Target, a bacterial DUF433 domain-containing protein: MRFNDECLTIERLVYRENESMKEQELLKRITFNPDIFSGKPIIRGHRIAVEHILGMLVAGDSIESLLDAYPYLEKEDILACLAYAHRMVAHERVEITV

Starting design, a minibinder of 81 residues: SKTIYEILSDLLDDFIRQVDEGETDEENLKKYIALIALVKVFFKDEDSDEAKDLKRKANKLWEKIKEKVPDNEFIKMIVNQ

A model of the two together, with the target as the first chain:
């Protein structure tokens, strides 16, 4: 139950920010290339990793400031990073409760 | 049943304990950063007491990470942005 409740809660937060797209569609923006950052998750083949975006959000950047700083990024790319973050957190709770 | 605030607060408390106990390998650090980012973005403009408490705990988690692993390259990259 704890896994399901927490997973649904975080999924609702992602959906709230992303009413125009489902989480699965957003996650298609996350790609992997072994020649870029040793295969870490990146955004649509660009040399910018999901962890870089998440780190900038932690450091105090807003979605708007990121879009201004990186003109090739779209709002949906930032939401894709948050969807990826949700999957990371949800999987941690599954391992704990099993 | 637990509210969204209670679920996120419990997760933050669990991650704070994990950092205090030295669970700071790369996989765990990425999960901690992910939760901090989620809280900061989703509750950015909410001023309820519950949201303020979540943001306070997210900031506490971030401060503990920086204290616990100041030499970690991923953490240094975030700090030096």
């Amino acid at each position: 139950m704890r896994f399901n409740d927490e997973c649904l809660t975080i999924e609702r937060l992602v959906y709230r920010e992303n009413e125009s797209m489902k989480e699965q569609e957003l996650l298609k923006r996350i790609t992997f290339n072994p020649d870029i950052f040793s295969g870490k998750p990146i955004i649509r083949g660009h040399r910018i990793a999901v962890e870089h975006i998440l780190g900038m959000l932690v450091a105090g950047d807003s979605i708007e400031s990121l879009l201004d700083a990186y003109p090739y990024l779209e709002k949906e790319d930032i939401l894709a990073c948050l969807a990826y973050a949700h999957r990371m957190v949800a999987h941690e709770r599954v391992e704990i409760t099993v | 049943s637990k509210t969204i605030y209670e679920i996120l607060s419990d997760l933050l408390d669990d991650f704070i304990r994990q950092v205090d106990e030295g669970e700071t390998d790369e996989e765990n650090l990425k999960k901690y950063i992910a939760l901090i980012a989620l809280v900061k973005v989703f509750f950015k403009d909410e001023d309820s007491d519950e949201a303020k408490d979540l943001k306070r705990k997210a900031n506490k988690l971030w401060e503990k990470i920086k204290e616990k692993v100041p030499d970690n390259e991923f953490i240094k990259m975030i700090v030096n942005q």

The site on the target is mostly helical. Its nonpolar surface includes L13, V14, L54, L57, V58, L82, A85, M88 and V89, with charged residues such as E6, R16, K40, E51, E92 and R93 nearby. The starting binder lays helix 2 across this surface, while helix 1 meets the target around E6, T9 and R93, and helix 4 meets it around E51, H52 and G55. All structures and changes in binding described here come from computation, not measurement. Each design is made from the parent sequence, meaning the best one so far, and is compared with it.

The K31->Y/K40->V/I78->S variant is predicted to bind the target far worse. In the parent sequence, binder K31 on helix 2 forms a salt bridge with target E92, and binder K40 hydrogen-bonds to the backbone of target V58. Binder I78, on helix 4, rests against target G55. The variant has no reliable bound structure, so its contacts are unknown. Tyrosine cannot supply the charge and valine cannot supply the side-chain hydrogen bond, but the share of each substitution in the loss is unresolved. The starting design remains the parent sequence.

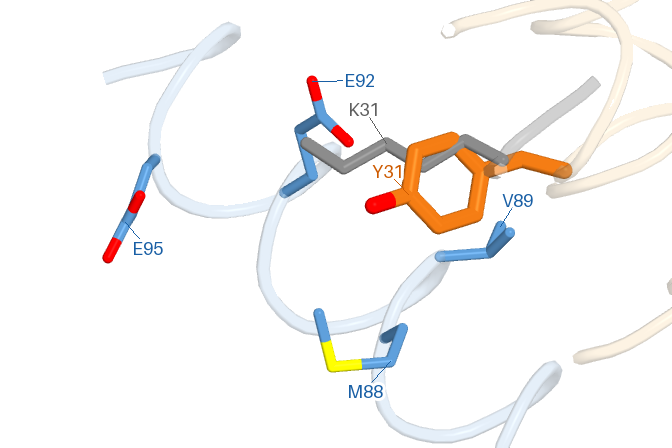
Binder K31->Y, with the old side chain in gray, the new one in orange, and target M88, V89, E92 and E95 in blue. Only one of the repeated predictions is pictured each time, with dashes for its possible hydrogen bonds; a bond that most other predictions lack is treated as absent in the text.

Following F15->W/K44->E/I78->R, the modelled complex shows impaired binding. On helix 1, binder F15 lies against target E92, whereas W15 lies against V89. Binder loop residue K44 only grazes target S62 and E64, and E44 makes no lasting contact. Binder R78 gives up the packing of I78 on target G55 and just brushes M56 and Y70. The whole binder shifts, gaining salt bridges to target K40 but bringing its own E73 near the like charge of target E51 and taking its Q81 off target M56. Poorer seating of helix 4 may contribute, and none of these substitutions is kept.

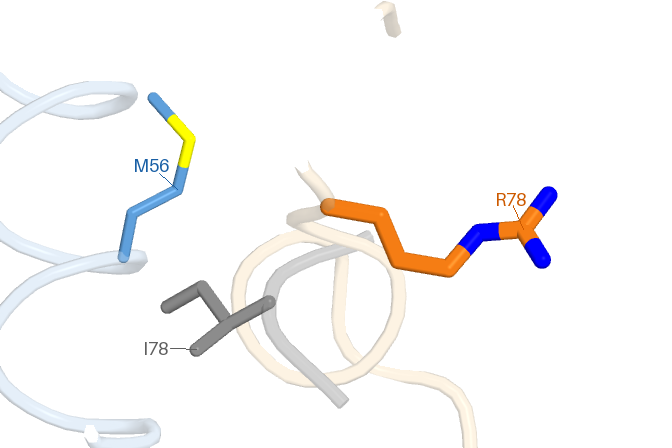
Binder I78->R beside target M56, with the parent binder superimposed on the new pose.

The predicted outcome of K30->W/I36->L/A37->V is a large loss of binding. All three positions are on binder helix 2. In the parent sequence, K30 pairs with target E51 and touches M88, although it also sits near the positive charge of target K40. Binder I36 contacts target V58, and binder A37 fits against target L54 and L57. The variant cannot be placed with any certainty. A lost salt bridge and crowding by the branched valine are both plausible causes, and the parent sequence stays.

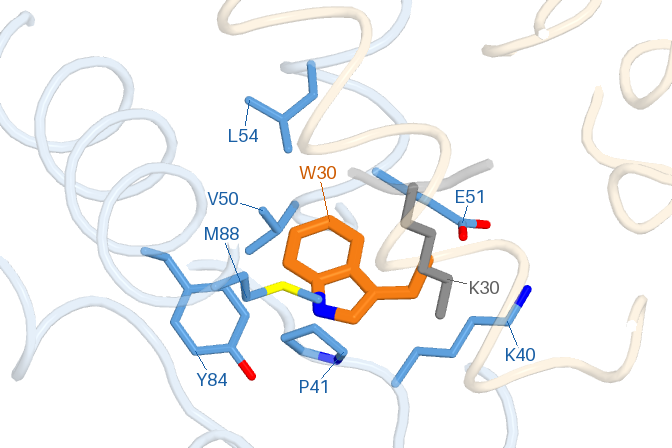
Binder K30->W among target residues including K40, E51, L54, Y84 and M88.

For L38->I, the computed binding call is no change. Binder L38, on helix 2, contacts target L82 and A85, and isoleucine retains the contact with A85. The two side chains are alike in size and hydrophobicity, which probably explains why the different branching is tolerated. With no gain to carry forward, the parent sequence keeps leucine.

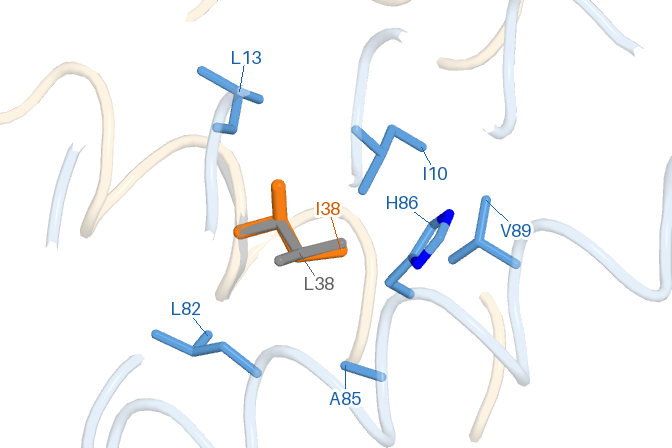
Binder L38->I with target I10, L13, L82, A85, H86 and V89.

The L11->E/V41->D/F74->N design is expected to bind much more weakly. Before the change, binder L11 on helix 1 touches target E6 and R93, binder V41 on helix 2 sits against target L57 and L82, and binder F74 on helix 4 leans on target E51. No dependable pose emerges afterward. Burying an aspartate between leucines would be costly, since its charge would lose water without gaining a partner, though this design does not isolate that effect. It is set aside.

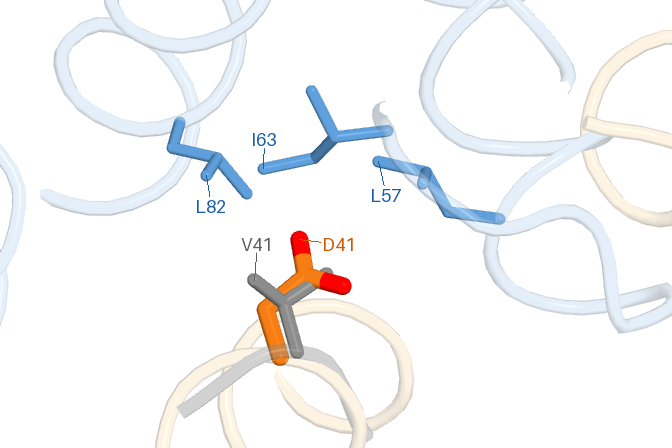
Binder V41->D near target L57, I63 and L82, with the variant superimposed on the parent pose.

After K30->M/L38->W/V41->L, predicted binding is severely impaired. Methionine cannot form the salt bridge that binder K30 makes with target E51. The other two substitutions enlarge binder side chains that already fit against the target, L38 at L82 and A85, and V41 at L57 and L82. The new contacts cannot be read because the placement is uncertain. All the incoming residues are nonpolar, so the result suggests that hydrophobicity alone is not enough on helix 2. The parent sequence is unchanged.

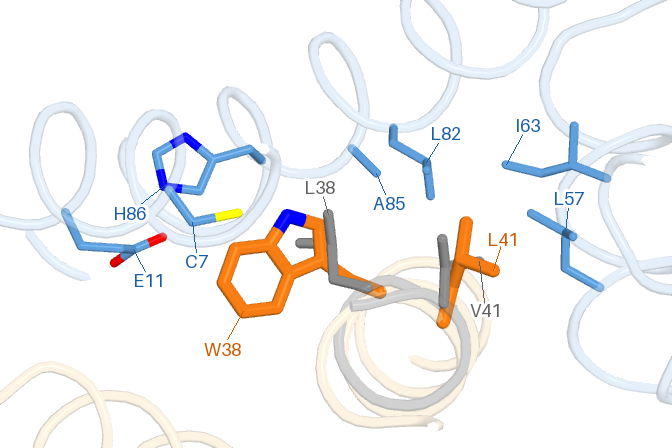
Binder L38->W and V41->L with target residues including L57, I63, L82, A85 and H86.

The computed outcome of A34->V is a steep loss of binding. Binder A34, on helix 2, tucks its methyl group against target A85 and M88, and with valine there the binder has no well-defined position on the target. Because this substitution is made alone, the effect belongs to position 34. The likely reason is that the helices approach too closely to admit a larger side chain, and valine also favors a helix less than alanine does. Alanine stays.

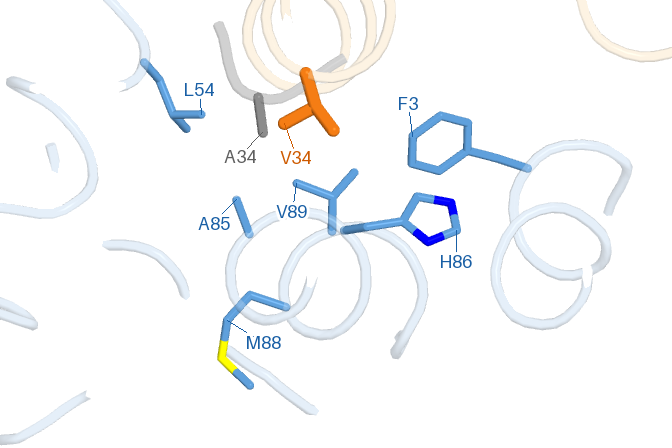
Binder A34->V with target F3, L54, A85, H86, M88 and V89.

The prediction for L35->M against the target is a loss of binding. Leucine and methionine at this helix 2 position both contact target V89, so the contacts do not explain the difference. The more flexible methionine may cost more to hold in place, but that is conjecture. The parent sequence retains L35.

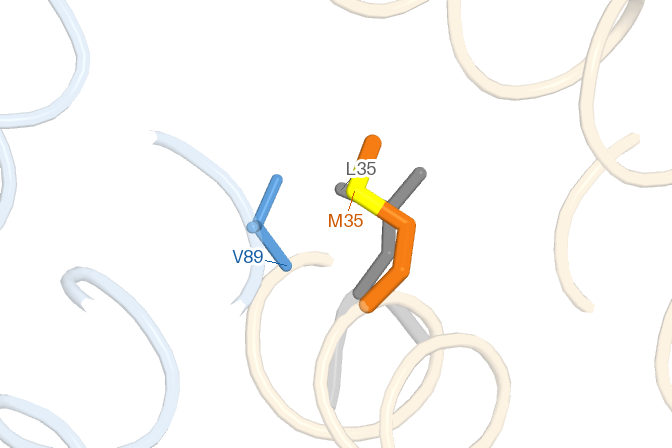
Binder L35->M next to target V89.

The L11->V/K30->I/L38->G variant binds far worse in the model. Binder V11 keeps the contact with target R93 and exchanges E6 for V89. Binder I30 only skims target E51, where lysine forms a salt bridge, and binder G38 hardly reaches target L82, where leucine covers L82 and A85. Elsewhere, binder A34 loses target M88 and binder I78 picks up target V58. Glycine probably leaves a cavity and loosens helix 2, although the lost charge pair could matter as well. The design is not carried forward.

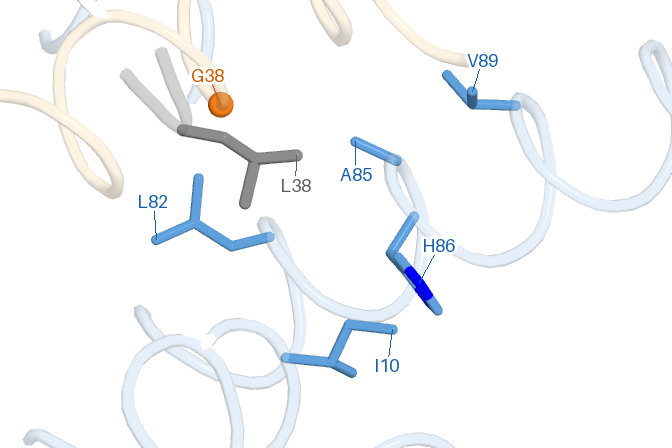
Binder L38->G with target I10, L82, A85, H86 and V89.

Following F15->M/L35->P/A37->R, the complex shows a large drop in predicted binding. In the parent sequence, binder F15 contacts target E92, binder L35 contacts target V89, and binder A37 faces target L54 and L57. The variant yields no trustworthy complex. Proline is likely to disrupt the backbone hydrogen bonds of helix 2, and arginine brings a long, charged side chain to a nonpolar spot occupied by a methyl group. Either could account for the result, and the parent sequence stands.

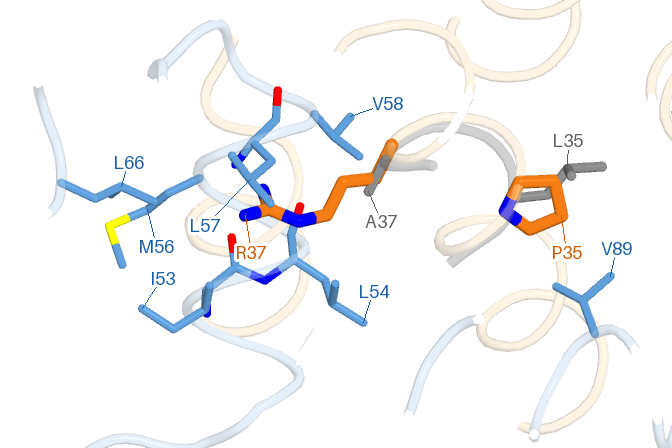
Binder A37->R and L35->P, superimposed on the parent pose, with target residues including L54, L57, V58 and V89.

The expected outcome of L11->Y/L38->I/F42->L is no real change in binding. Binder Y11 lies on target V89 in place of the E6 and R93 contacts of leucine, and binder I38 again holds target A85. At the end of helix 2, binder L42 keeps target L13 and E17 but lacks the contact with V14 and the backbone hydrogen bond to R16 that F42 makes. These largely nonpolar replacements seem tolerable together, though a gain at one position could mask a loss at another. The design does not replace the parent sequence.

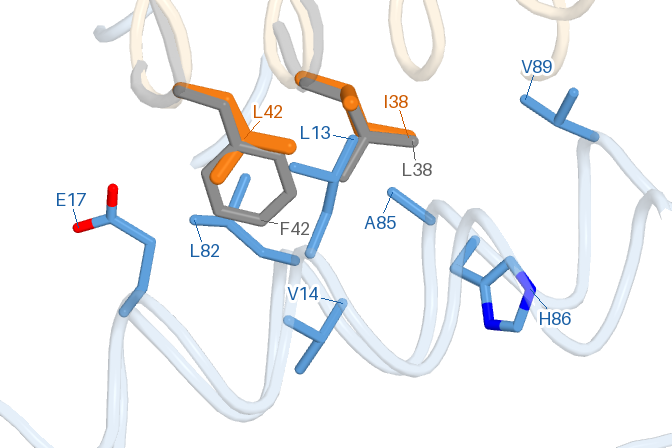
Binder L38->I and F42->L with target residues including L13, V14, E17, L82 and A85.

For D14->K/L35->M/F43->E, the modelled binding call is a large loss. In the parent sequence, binder D14 on helix 1 is just within reach of target R93, while binder L35 and F43 on helix 2 rest on target V89 and L13, respectively. No clear pose is found for the variant. Lysine could repel the arginine and glutamate is a poor partner for leucine, and these come on top of L35->M, which is unfavorable alone. All three are dropped.

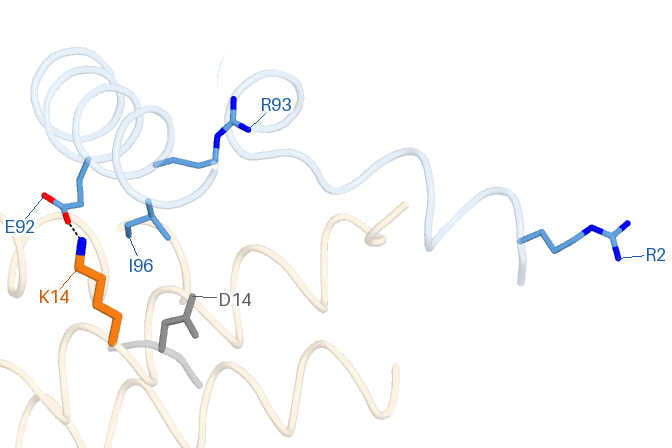
Binder D14->K with target R2, E92, R93 and I96.

The K31->R/A37->L/L38->A variant is predicted to bind much worse. Its position on the target is unresolved, so only the old contacts offer an explanation. Arginine could in principle preserve the salt bridge from binder K31 to target E92. The likelier trouble is further along helix 2, where leucine adds bulk against target L54 and L57 while alanine withdraws it from target L82 and A85. Swapping a small and a large neighbor preserves total volume but changes the shape offered to the target. The parent sequence is retained.

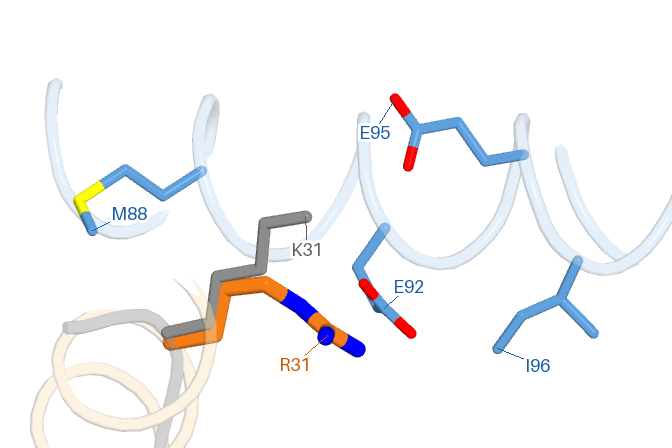
Binder K31->R near target M88, E92, E95 and I96, with the variant superimposed on the parent pose.

Following T3->S, the modelled complex shows improved binding. Position 3 lies in the loop before binder helix 1, and neither threonine nor serine makes a persistent contact with the target. A salt bridge appears elsewhere, between binder E26 and target K40, but the local contacts do not explain the gain. An indirect effect on the start of helix 1 is possible. This design becomes the parent sequence.

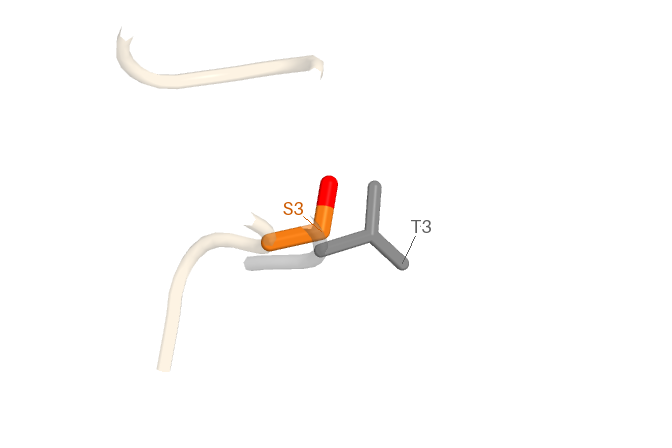
Binder T3->S, with no target residue close enough to be drawn.

The predicted outcome of I4->E/L11->Y/E46->D is a large gain in binding. On helix 1, binder I4 contacts target T9 and L13, whereas E4 keeps T9 and forms a salt bridge with target R16. Binder L11 touches target V89 and R93 in the current parent sequence. Y11 keeps both, extends to target E6 and I10, and hydrogen-bonds to E6. Binder loop position 46 has no stable target contact before or after. Elsewhere, binder I7 gains target T9 and binder F15 and K31 gain target V89, while the binder–target pairs F15–E92, L35–V89 and E26–K40 are lost.

Tyrosine appears to suit this mixed surface, with a ring for the nonpolar residues and a hydroxyl for the carboxylate. It cannot take the credit alone, however, since it also occurs in L11->Y/L38->I/F42->L, where it lacks the hydrogen bond and predicted binding is unchanged. All three substitutions join S3 in the parent sequence.

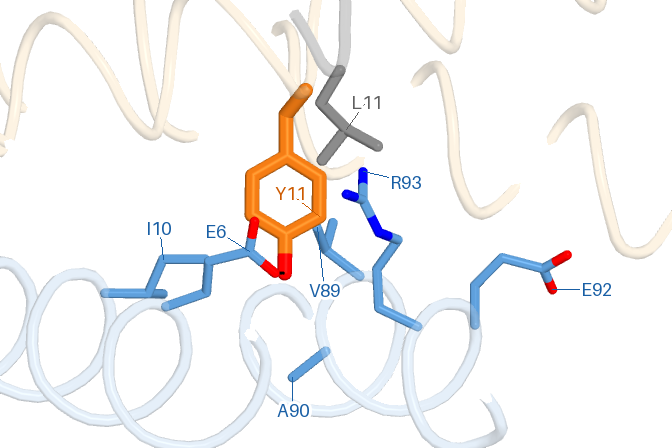
Binder L11->Y with target E6, I10, V89, A90, E92 and R93.

The computed call for A34->L is a large loss of binding. Binder L34 still touches target A85 but meets H86 in place of M88, and the binder moves. Binder Y11 leaves target I10, V89 and R93 for F3, binder L8 reaches target T9, and binder K31 comes near the like charge of target R93. Together with A34->V, this suggests that extra bulk at position 34 pushes helix 2 out of its seat. The substitution is not kept.

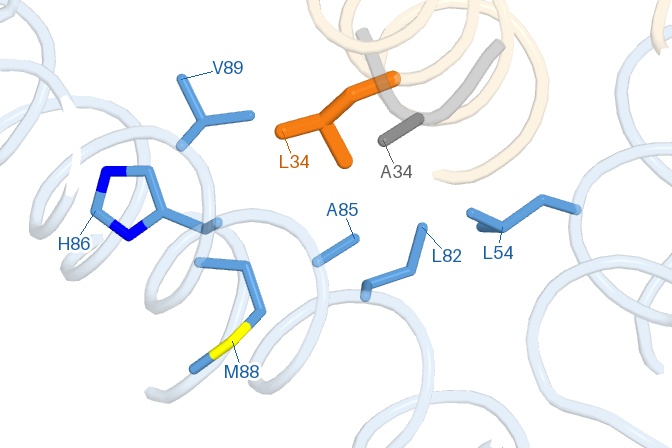
Binder A34->L with target L54, L82, A85, H86, M88 and V89.

The best design overall carries T3->S/I4->E/L11->Y/E46->D. It is predicted to bind far better than the starting design, and its interface is modelled with confidence.

Final design: SKSEYEILSDYLDDFIRQVDEGETDEENLKKYIALIALVKVFFKDDDSDEAKDLKRKANKLWEKIKEKVPDNEFIKMIVNQ

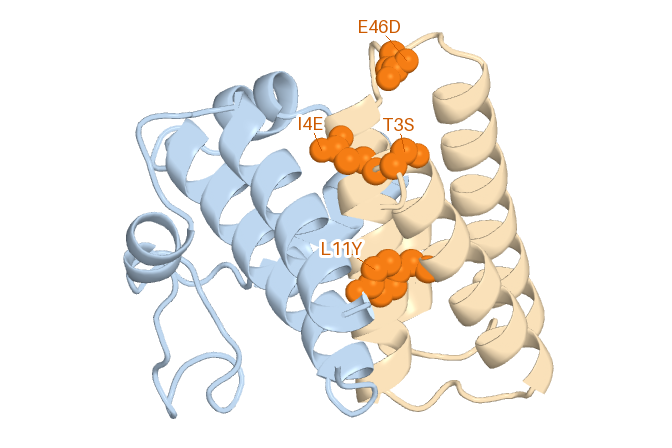
The final complex, with the target in pale blue, the binder in pale orange, and the side chains that differ from the start as orange spheres.

The predictions favor a binder whose helix 2 fits closely against the nonpolar surface around target L54, L57, L82 and A85. The clearest preference is for alanine at binder position 34, where both valine and leucine are very costly. Alanine also seems preferable at 37, although its replacements all come with other substitutions. Position 38 accepts leucine or isoleucine, and 35 favors leucine over methionine. Binder V41, F42 and F43 complete the nonpolar face, with leucine tolerated at 42 in one combination, and binder I78 holds helix 4 against target G55.

Around this core, the predictions favor polar groups that complement the target. The best design has binder E4 opposite target R16 and binder Y11 spanning target E6, I10, V89 and R93. Binder D14, K30, K31 and K44 form salt bridges with target R93, E51, E92 and E64, respectively, and binder K40 hydrogen-bonds to the backbone of target V58. Serine is favored over threonine at binder position 3, for no evident reason at the interface. The main thing to avoid is added bulk at binder position 34. The combined substitutions also argue, less directly, against bulk at 37, very small or very large residues at 38, proline within helix 2, acidic residues at 41 and 43, and removal of the lysines that pair with the target.